Client: The target is an Immunity protein 40 domain-containing protein from Stenotrophomonas, possibly just one domain of it. Its sequence is: MNVVQYVWSEQIDSMLREGEFLEMLGVRNWALDRVGALDAVERLSCERIAVAGGDVYKRENGRLETTYDNWYCNRNDGEQMSEYIERSVDIARNYISKYPGSDSIVFFSLVPVAQ

My starting design is a 76-residue minibinder: MIINYGDAMAVILKEDGEATVFLAHPDSELLKKHPKEYDSARKQIAEYADQPGKSEEEIRSFAEEKVKEFYKKLNQ

Predicted structure:
Amino acid sequence: MNVVQYVWSEQIDSMLREGEFLEMLGVRNWALDRVGALDAVERLSCERIAVAGGDVYKRENGRLETTYDNWYCNRNDGEQMSEYIERSVDIARNYISKYPGSDSIVFFSLVPVAQ
Amino acid sequence: MIINYGDAMAVILKEDGEATVFLAHPDSELLKKHPKEYDSARKQIAEYADQPGKSEEEIRSFAEEKVKEFYKKLNQ
Repeated sequence: MNVVQYVWSEQIDSMLREGEFLEMLGVRNWALDRVGALDAVERLSCERIAVAGGDVYKRENGRLETTYDNWYCNRNDGEQMSEYIERSVDIARNYISKYPGSDSIVFFSLVPVAQ
Repeated sequence: MIINYGDAMAVILKEDGEATVFLAHPDSELLKKHPKEYDSARKQIAEYADQPGKSEEEIRSFAEEKVKEFYKKLNQ
């Protein structure tokens, strides 16, 4: 049986896979540098996909290591999906932009939520 | 699907018989103090979620239990 293996979906994976896959850490997701992560957040927003949160990694001695820093943005009770998309994208953009560290050292994974 | 429980969040996405689980934790200082315990919980959840035939509800319940165990150990 031939089954196509995606992390999220064909659409979402296509927006994230330019990053570094986190398999060595046991995480089935990609980490993007700050510029790439901000671009991915905007691409997800354009496709009406919310960003429920993400995790921060740093490159040390050629390897990505978890910082255990993260953010999250849960959908509020009664919040419309369009409202949640905008709010979650804004929070993600703000967090990634303000996170301290060199653009060549800090990396971000994203948690998309599609409908 | 997003699971939010206390100071932890696990994301479960099951497609083609595989699942990915993340533990997002608002209190990252706690995670930094107990990285081995956190990583152990995350890996156990991921291994459970990779089993064929597990439903989203079973994976969520298992993840919630492991998150509770993690916090219980930290209060000792």

How does it sit on the target?

Consultant: It has no reliable placement, so I cannot assign it any contacts. Nobody has measured binding here, and every structure and effect we discuss is a computed prediction. Each step is compared with the incumbent, meaning the best design so far.

Client: The first replacement is p.Ile2Leu, in the binder's first strand. What happens?

Consultant: The modelled interaction is essentially unchanged. These hydrophobic side chains are the same size and differ only in branching. Neither version settles on the target, and the starting design remains the incumbent.

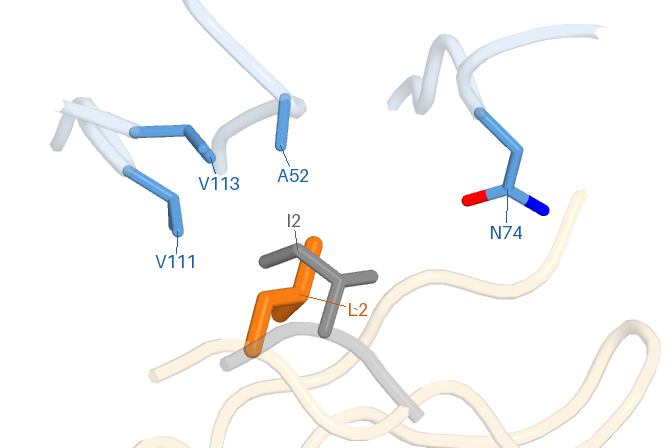
The p.Ile2Leu replacement, with the old side chain in gray, the new one in orange, and target residues Ala52, Asn74, Val111 and Val113 in blue. The close-ups each come from a single predicted structure, whose polar contacts are dashed; the text follows the consensus of the predictions, so the two can differ.

Client: What about p.Arg42Tyr, in the second helix?

Consultant: The modelled interaction gets weaker, so Arg42 stays. A flexible, positively charged side chain becomes a neutral ring, but without a dependable pose I cannot tie the loss to a contact.

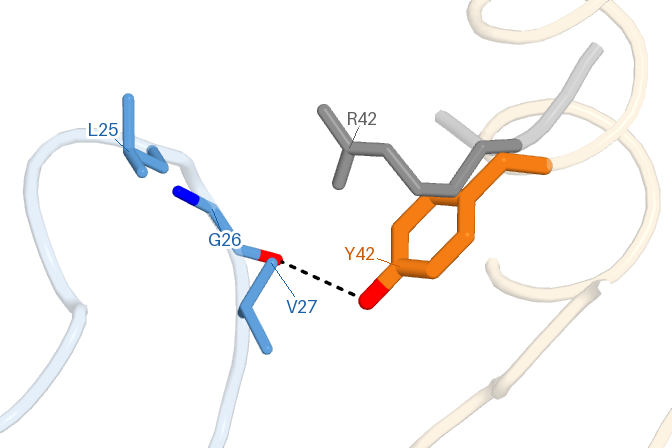
The p.Arg42Tyr replacement beside target Leu25, Gly26 and Val27.

Client: And p.Phe22Leu + p.Ser28Trp, in the third strand and first helix?

Consultant: Together they weaken the modelled interaction, and neither is kept. One removes an aromatic ring, while the other puts a large one in place of a small polar group. The placement stays uncertain, and their effects cannot be separated.

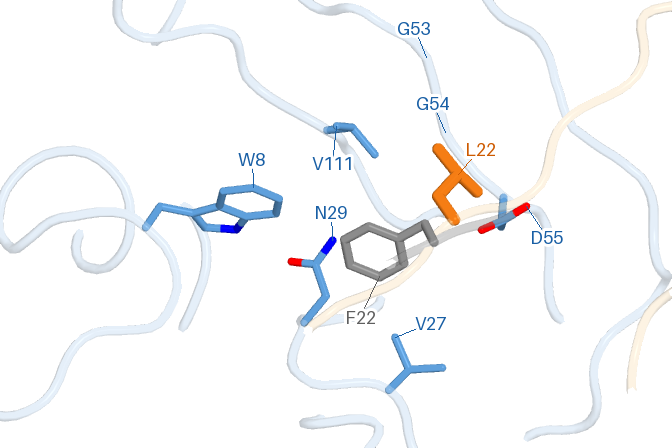
The p.Phe22Leu replacement among target residues including Trp8, Gly53, Gly54 and Val111.

Client: Suppose that strand position changes alone, with p.Phe22Gln?

Consultant: The modelled interaction is weaker again. An amide replaces the hydrophobic ring, which suggests that binder Phe22 is useful, although there are no trustworthy contacts to show why.

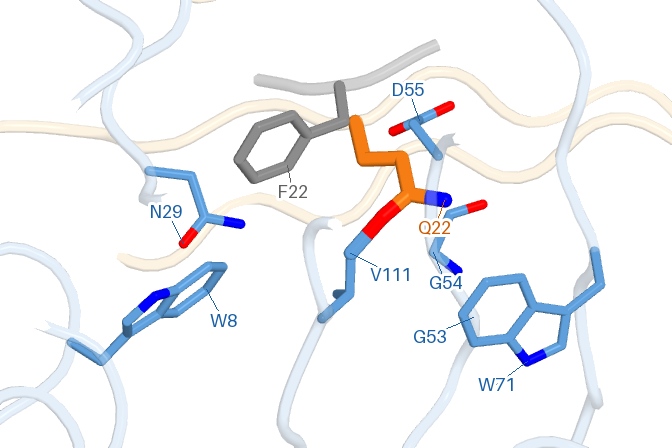
The p.Phe22Gln replacement among target residues including Trp8, Asp55, Trp71 and Val111.

Client: Next is p.Asp16Leu + p.Leu31Phe, in a loop and the first helix.

Consultant: This pair gives a weaker modelled interaction and is dropped. The loop trades a negative charge for a greasy side chain, and the helix gains a ring. The binder still has no clear position, so the cause is unresolved.

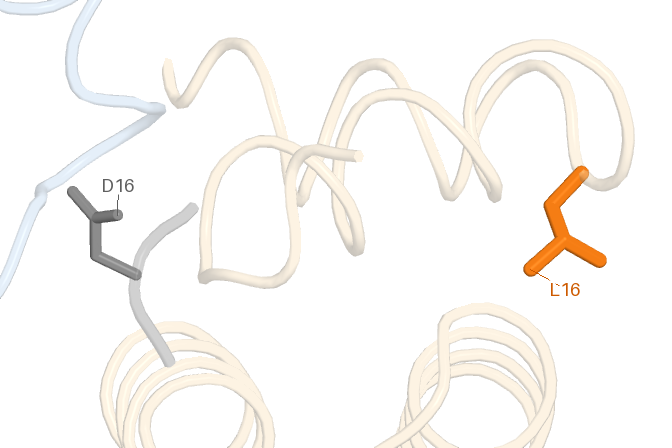
The p.Asp16Leu replacement, with the old binder laid onto the new pose and no target residue near enough to draw.

Client: What does p.Met9Arg do in the second strand?

Consultant: It makes the modelled interaction weaker, and Met9 stays. A charge may be unwelcome where the binder has a nonpolar side chain, but that is an inference from chemistry alone.

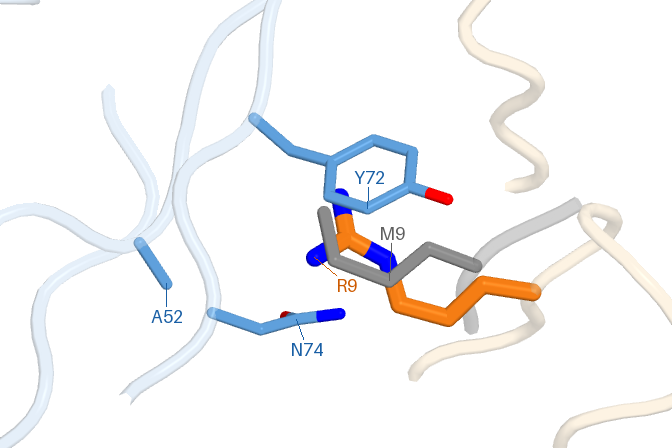
The p.Met9Arg replacement beside target Ala52, Tyr72 and Asn74.

Client: And p.Leu13Ile, along the same strand?

Consultant: The modelled interaction holds about level. Moving the branch closer to the backbone adds no bulk, and the docking remains undefined. The starting design is still the incumbent.

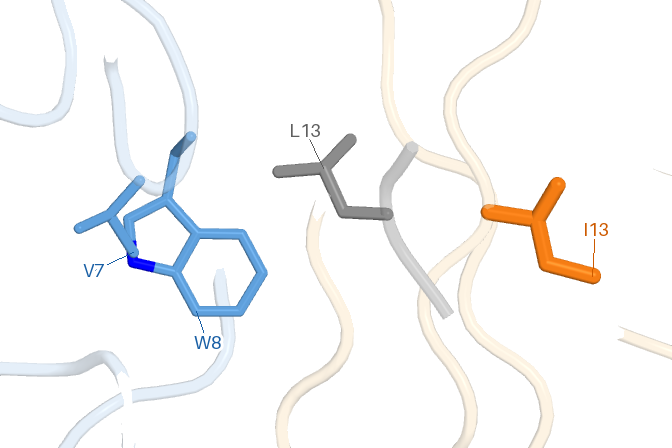
The p.Leu13Ile replacement beside target Val7 and Trp8.

Client: How about p.Glu15Tyr + p.Pro35Lys, in the second strand and second helix?

Consultant: The modelled interaction gets far stronger, and this becomes the incumbent. The binder now takes a definite position, with its Tyr15 against target Tyr6 and its Lys35 against target Tyr68.

Tyrosine offers an aromatic neighbour a broad surface that glutamate lacks. Lysine can lay its long carbon chain along a ring, and removing proline may also let the helix form more regularly. Both explanations are plausible, but the replacements arrive together and neither can take sole credit.

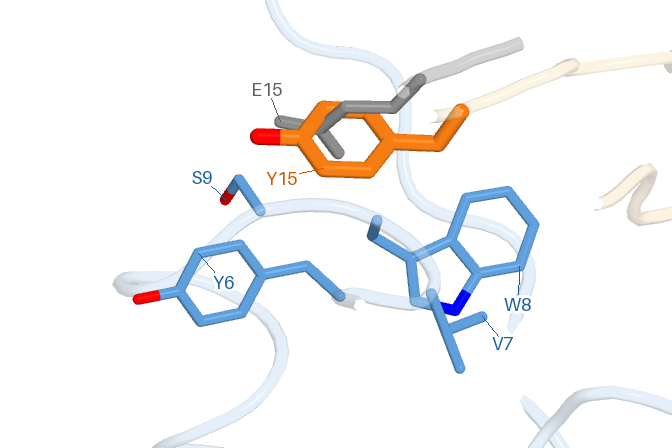
The p.Glu15Tyr replacement beside target Tyr6, Val7, Trp8 and Ser9.

Client: With those two carried forward, what does p.Ala19Trp do in the third strand?

Consultant: It weakens the modelled interaction and is not kept. Binder Ala19 only grazes target Arg28, whereas Trp19 makes a hydrogen bond to it through the binder's backbone. However, neighbouring binder Thr20 loses both its hydrogen bond and its packing with that arginine.

Binder Tyr15 also leaves target Tyr6 for target Trp8 and Ile12, and hydrogen-bonds to the backbone of target Pro112. The bulky indole seems to rearrange this part of the interface, with the new contacts failing to repay the lost ones.

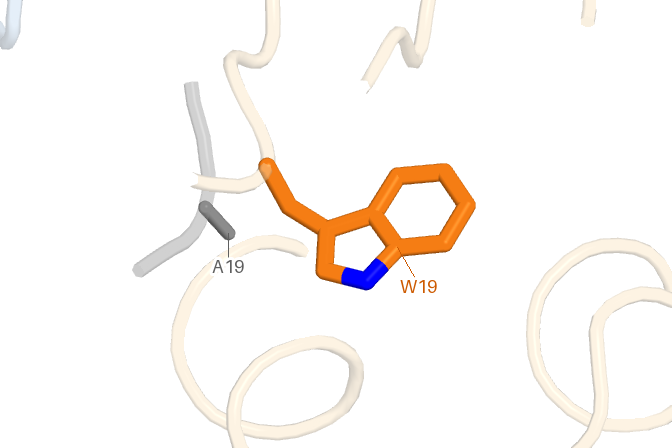
The p.Ala19Trp replacement, with no target residue near enough to draw.

Client: What about p.Phe22His, also in the third strand?

Consultant: The modelled interaction becomes far weaker. In the incumbent, Phe22 rests against target Gly53, Gly54, Asp55, Tyr72 and Val111, all in strands. Glycines have no side chain, so they can leave a flat floor for a ring. With histidine, the binder loses its defined placement. A smaller, more polar ring apparently cannot do the same job.

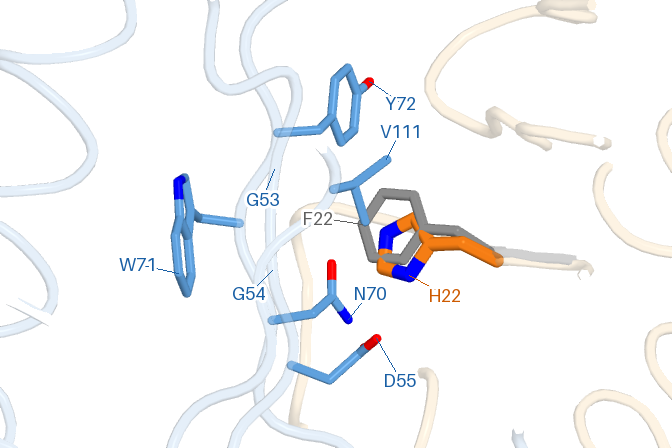
The p.Phe22His replacement among target residues including Gly53, Gly54, Asp55, Tyr72 and Val111.

Client: And p.Met9Lys + p.Phe22Asn, in the second and third strands?

Consultant: A much weaker modelled interaction results. Binder Met9 and Phe22 both lean on target Tyr72 in the incumbent, and the variant no longer docks convincingly. Putting charged or polar groups at two hydrophobic contacts is a likely cause, though this step cannot apportion the loss.

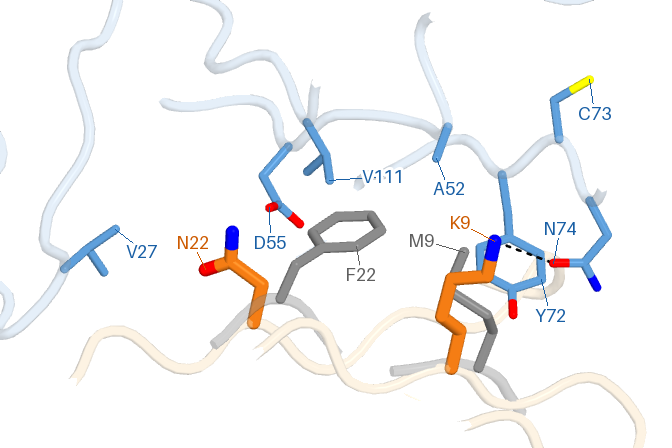
The p.Met9Lys + p.Phe22Asn replacements among target residues including Ala52, Asp55, Tyr72 and Val111.

Client: What happens with p.Asp39Arg, in the second helix?

Consultant: The modelled interaction gets weaker, so Asp39 stays. That binder aspartate both hydrogen-bonds to target Tyr68 and fits against it. Arginine keeps a hydrogen bond but loses the packing, and binder Arg42 loses its hydrogen bond to the backbone of target Gly26. Two arginines a helical turn apart may crowd or repel each other.

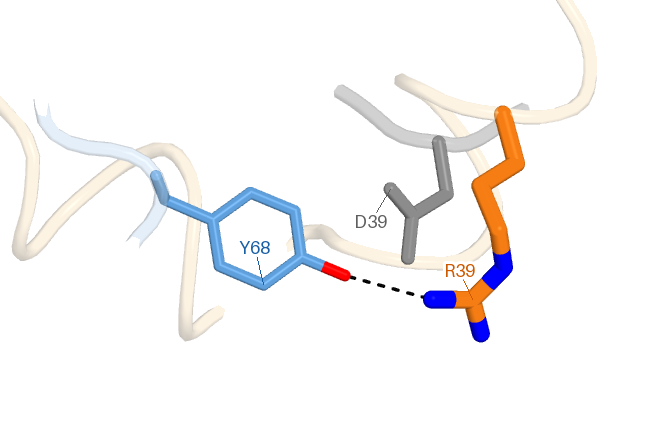
The p.Asp39Arg replacement beside target Tyr68.

Client: Next is p.Tyr15Met + p.Asp16Ser, in the second strand and the adjoining loop.

Consultant: The modelled interaction weakens sharply. The incumbent's Tyr15 meets target Tyr6, while its Asp16 only brushes target Gln5. With both replaced, the pose becomes unreliable. Losing the ring looks the likelier cause, but the serine may contribute, and both are discarded.

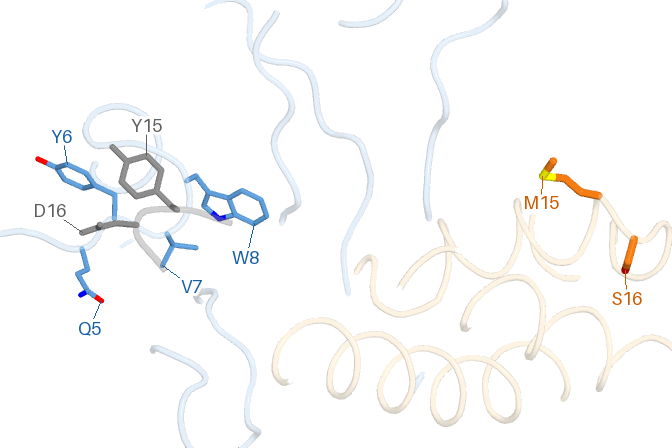
The p.Tyr15Met + p.Asp16Ser variant laid onto the earlier design's pose, with target Gln5, Tyr6, Val7 and Trp8.

Client: What does p.Phe22Asn do by itself?

Consultant: Even alone, it leaves the modelled interaction far weaker. The binder has no stable placement despite keeping Met9, so the earlier lysine is not needed for such a loss. Asparagine is probably too short and polar to cover the target patch around Gly53, Gly54 and Val111.

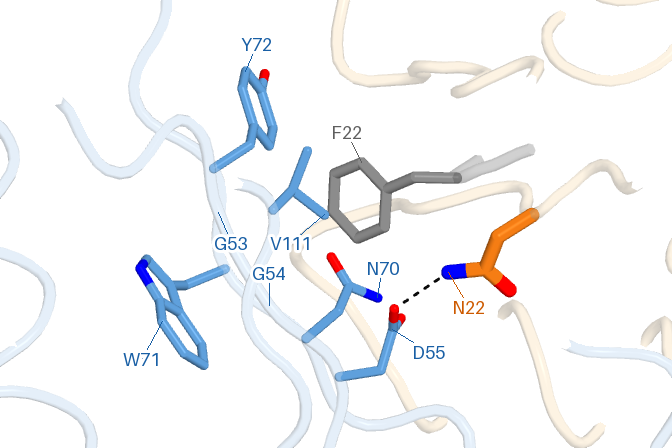
The p.Phe22Asn replacement among target residues including Gly53, Gly54, Asp55, Tyr72 and Val111.

Client: How about p.Met9Phe + p.Tyr15Phe, both in the second strand?

Consultant: The modelled interaction comes out weaker, and the incumbent stands. Binder Phe9 keeps methionine's contact with target Tyr72 and adds target Ala52 and Asn74. Binder Phe15 keeps target Tyr6 and adds target Gln5. The contacts do not explain the loss. A rigid ring at position 9 or the missing hydroxyl at 15 could be responsible, and touching more residues need not mean a better fit.

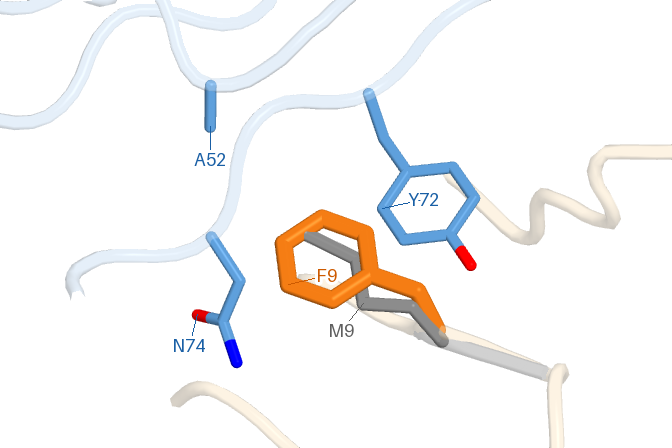
The p.Met9Phe replacement beside target Ala52, Tyr72 and Asn74.

Client: And p.Lys54Leu, in a binder loop?

Consultant: That strengthens the modelled interaction, and the variant becomes the incumbent. Neither lysine nor leucine makes consistent contact with the target, so the interface offers no direct explanation. An effect on the binder's own conformation is possible, but only a guess.

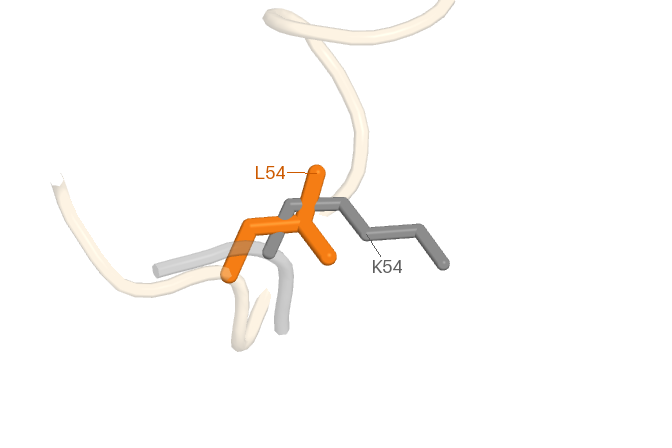
The p.Lys54Leu replacement, with no target residue near enough to draw.

Client: On that background, what does p.Leu13Phe do in the second strand?

Consultant: The modelled interaction gets stronger, and the replacement is kept. Binder Leu13 already lies against target Trp8, and Phe13 has the same partner. A broad, flat ring probably matches the indole better than a branched side chain does. That fits the lack of gain from isoleucine, although that step involves a binder with no settled pose.

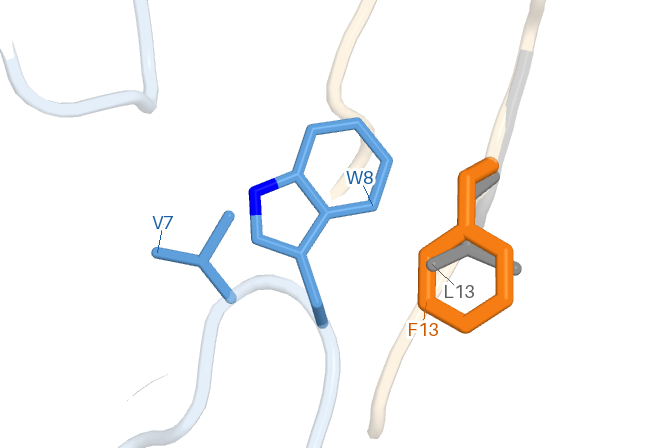
The p.Leu13Phe replacement beside target Val7 and Trp8.

Client: Which design comes out best overall?

Consultant: The one carrying p.Leu13Phe + p.Glu15Tyr + p.Pro35Lys + p.Lys54Leu. Its modelled interaction is far stronger than the starting design's, and its interface is confidently predicted. Its sequence is: MIINYGDAMAVIFKYDGEATVFLAHPDSELLKKHKKEYDSARKQIAEYADQPGLSEEEIRSFAEEKVKEFYKKLNQ

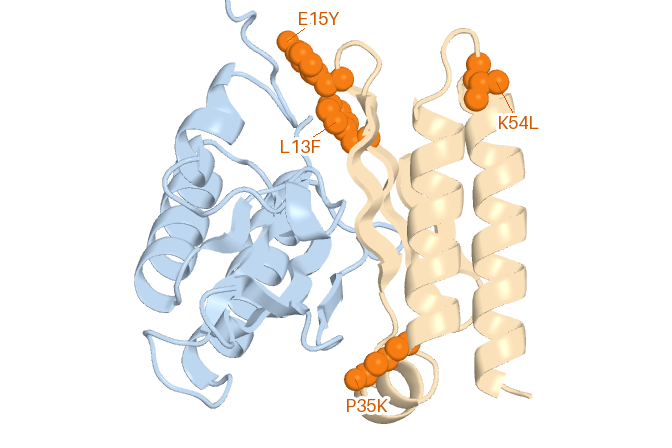
The whole final complex, with the target in pale blue, the binder in pale orange, and side chains that differ from the start as orange spheres.

Client: So what does this target want from a binder?

Consultant: The predictions favor a hydrophobic strand surface built around binder Phe22, which covers target Gly53, Gly54, Asp55, Tyr72 and Val111. Binder Met9 and Ala24 also meet target Tyr72, and binder Val11 meets target Val111. Further along, they favor aromatic pairs: binder Phe13 with target Trp8, and binder Tyr15 with target Tyr6.

The binder's helices gather Leu31, Lys35, Tyr38 and Asp39 around target Tyr68, supplying carbon-rich surfaces and a short hydrogen-bonding side chain. Tyr15 and Lys35 earn their place as a pair, while Leu54 helps without an evident contact.

Polar contacts complete the predicted interface. Binder Glu18 forms a salt bridge with target Arg28, to which binder Thr20 hydrogen-bonds. Target Asp69 takes a hydrogen bond from binder Ser28 and a salt bridge from binder Lys32. Binder Asn4 bonds to target Asn74 and binder Arg42 to the backbone of target Gly26, while the binder's backbone at Asp7 and His25 bonds to target Tyr72 and Asn70. Most of these positions are not varied alone, so their preferences are less certain.

Above all, the predictions argue against smaller or polar side chains at binder position 22. They also disfavor tryptophan at 19, arginine at 9 or 39, and tyrosine at 42. Both paired steps that remove Tyr15 fare worse, so they favor keeping that tyrosine, and adding bulk where it improves an existing contact without displacing nearby hydrogen bonds.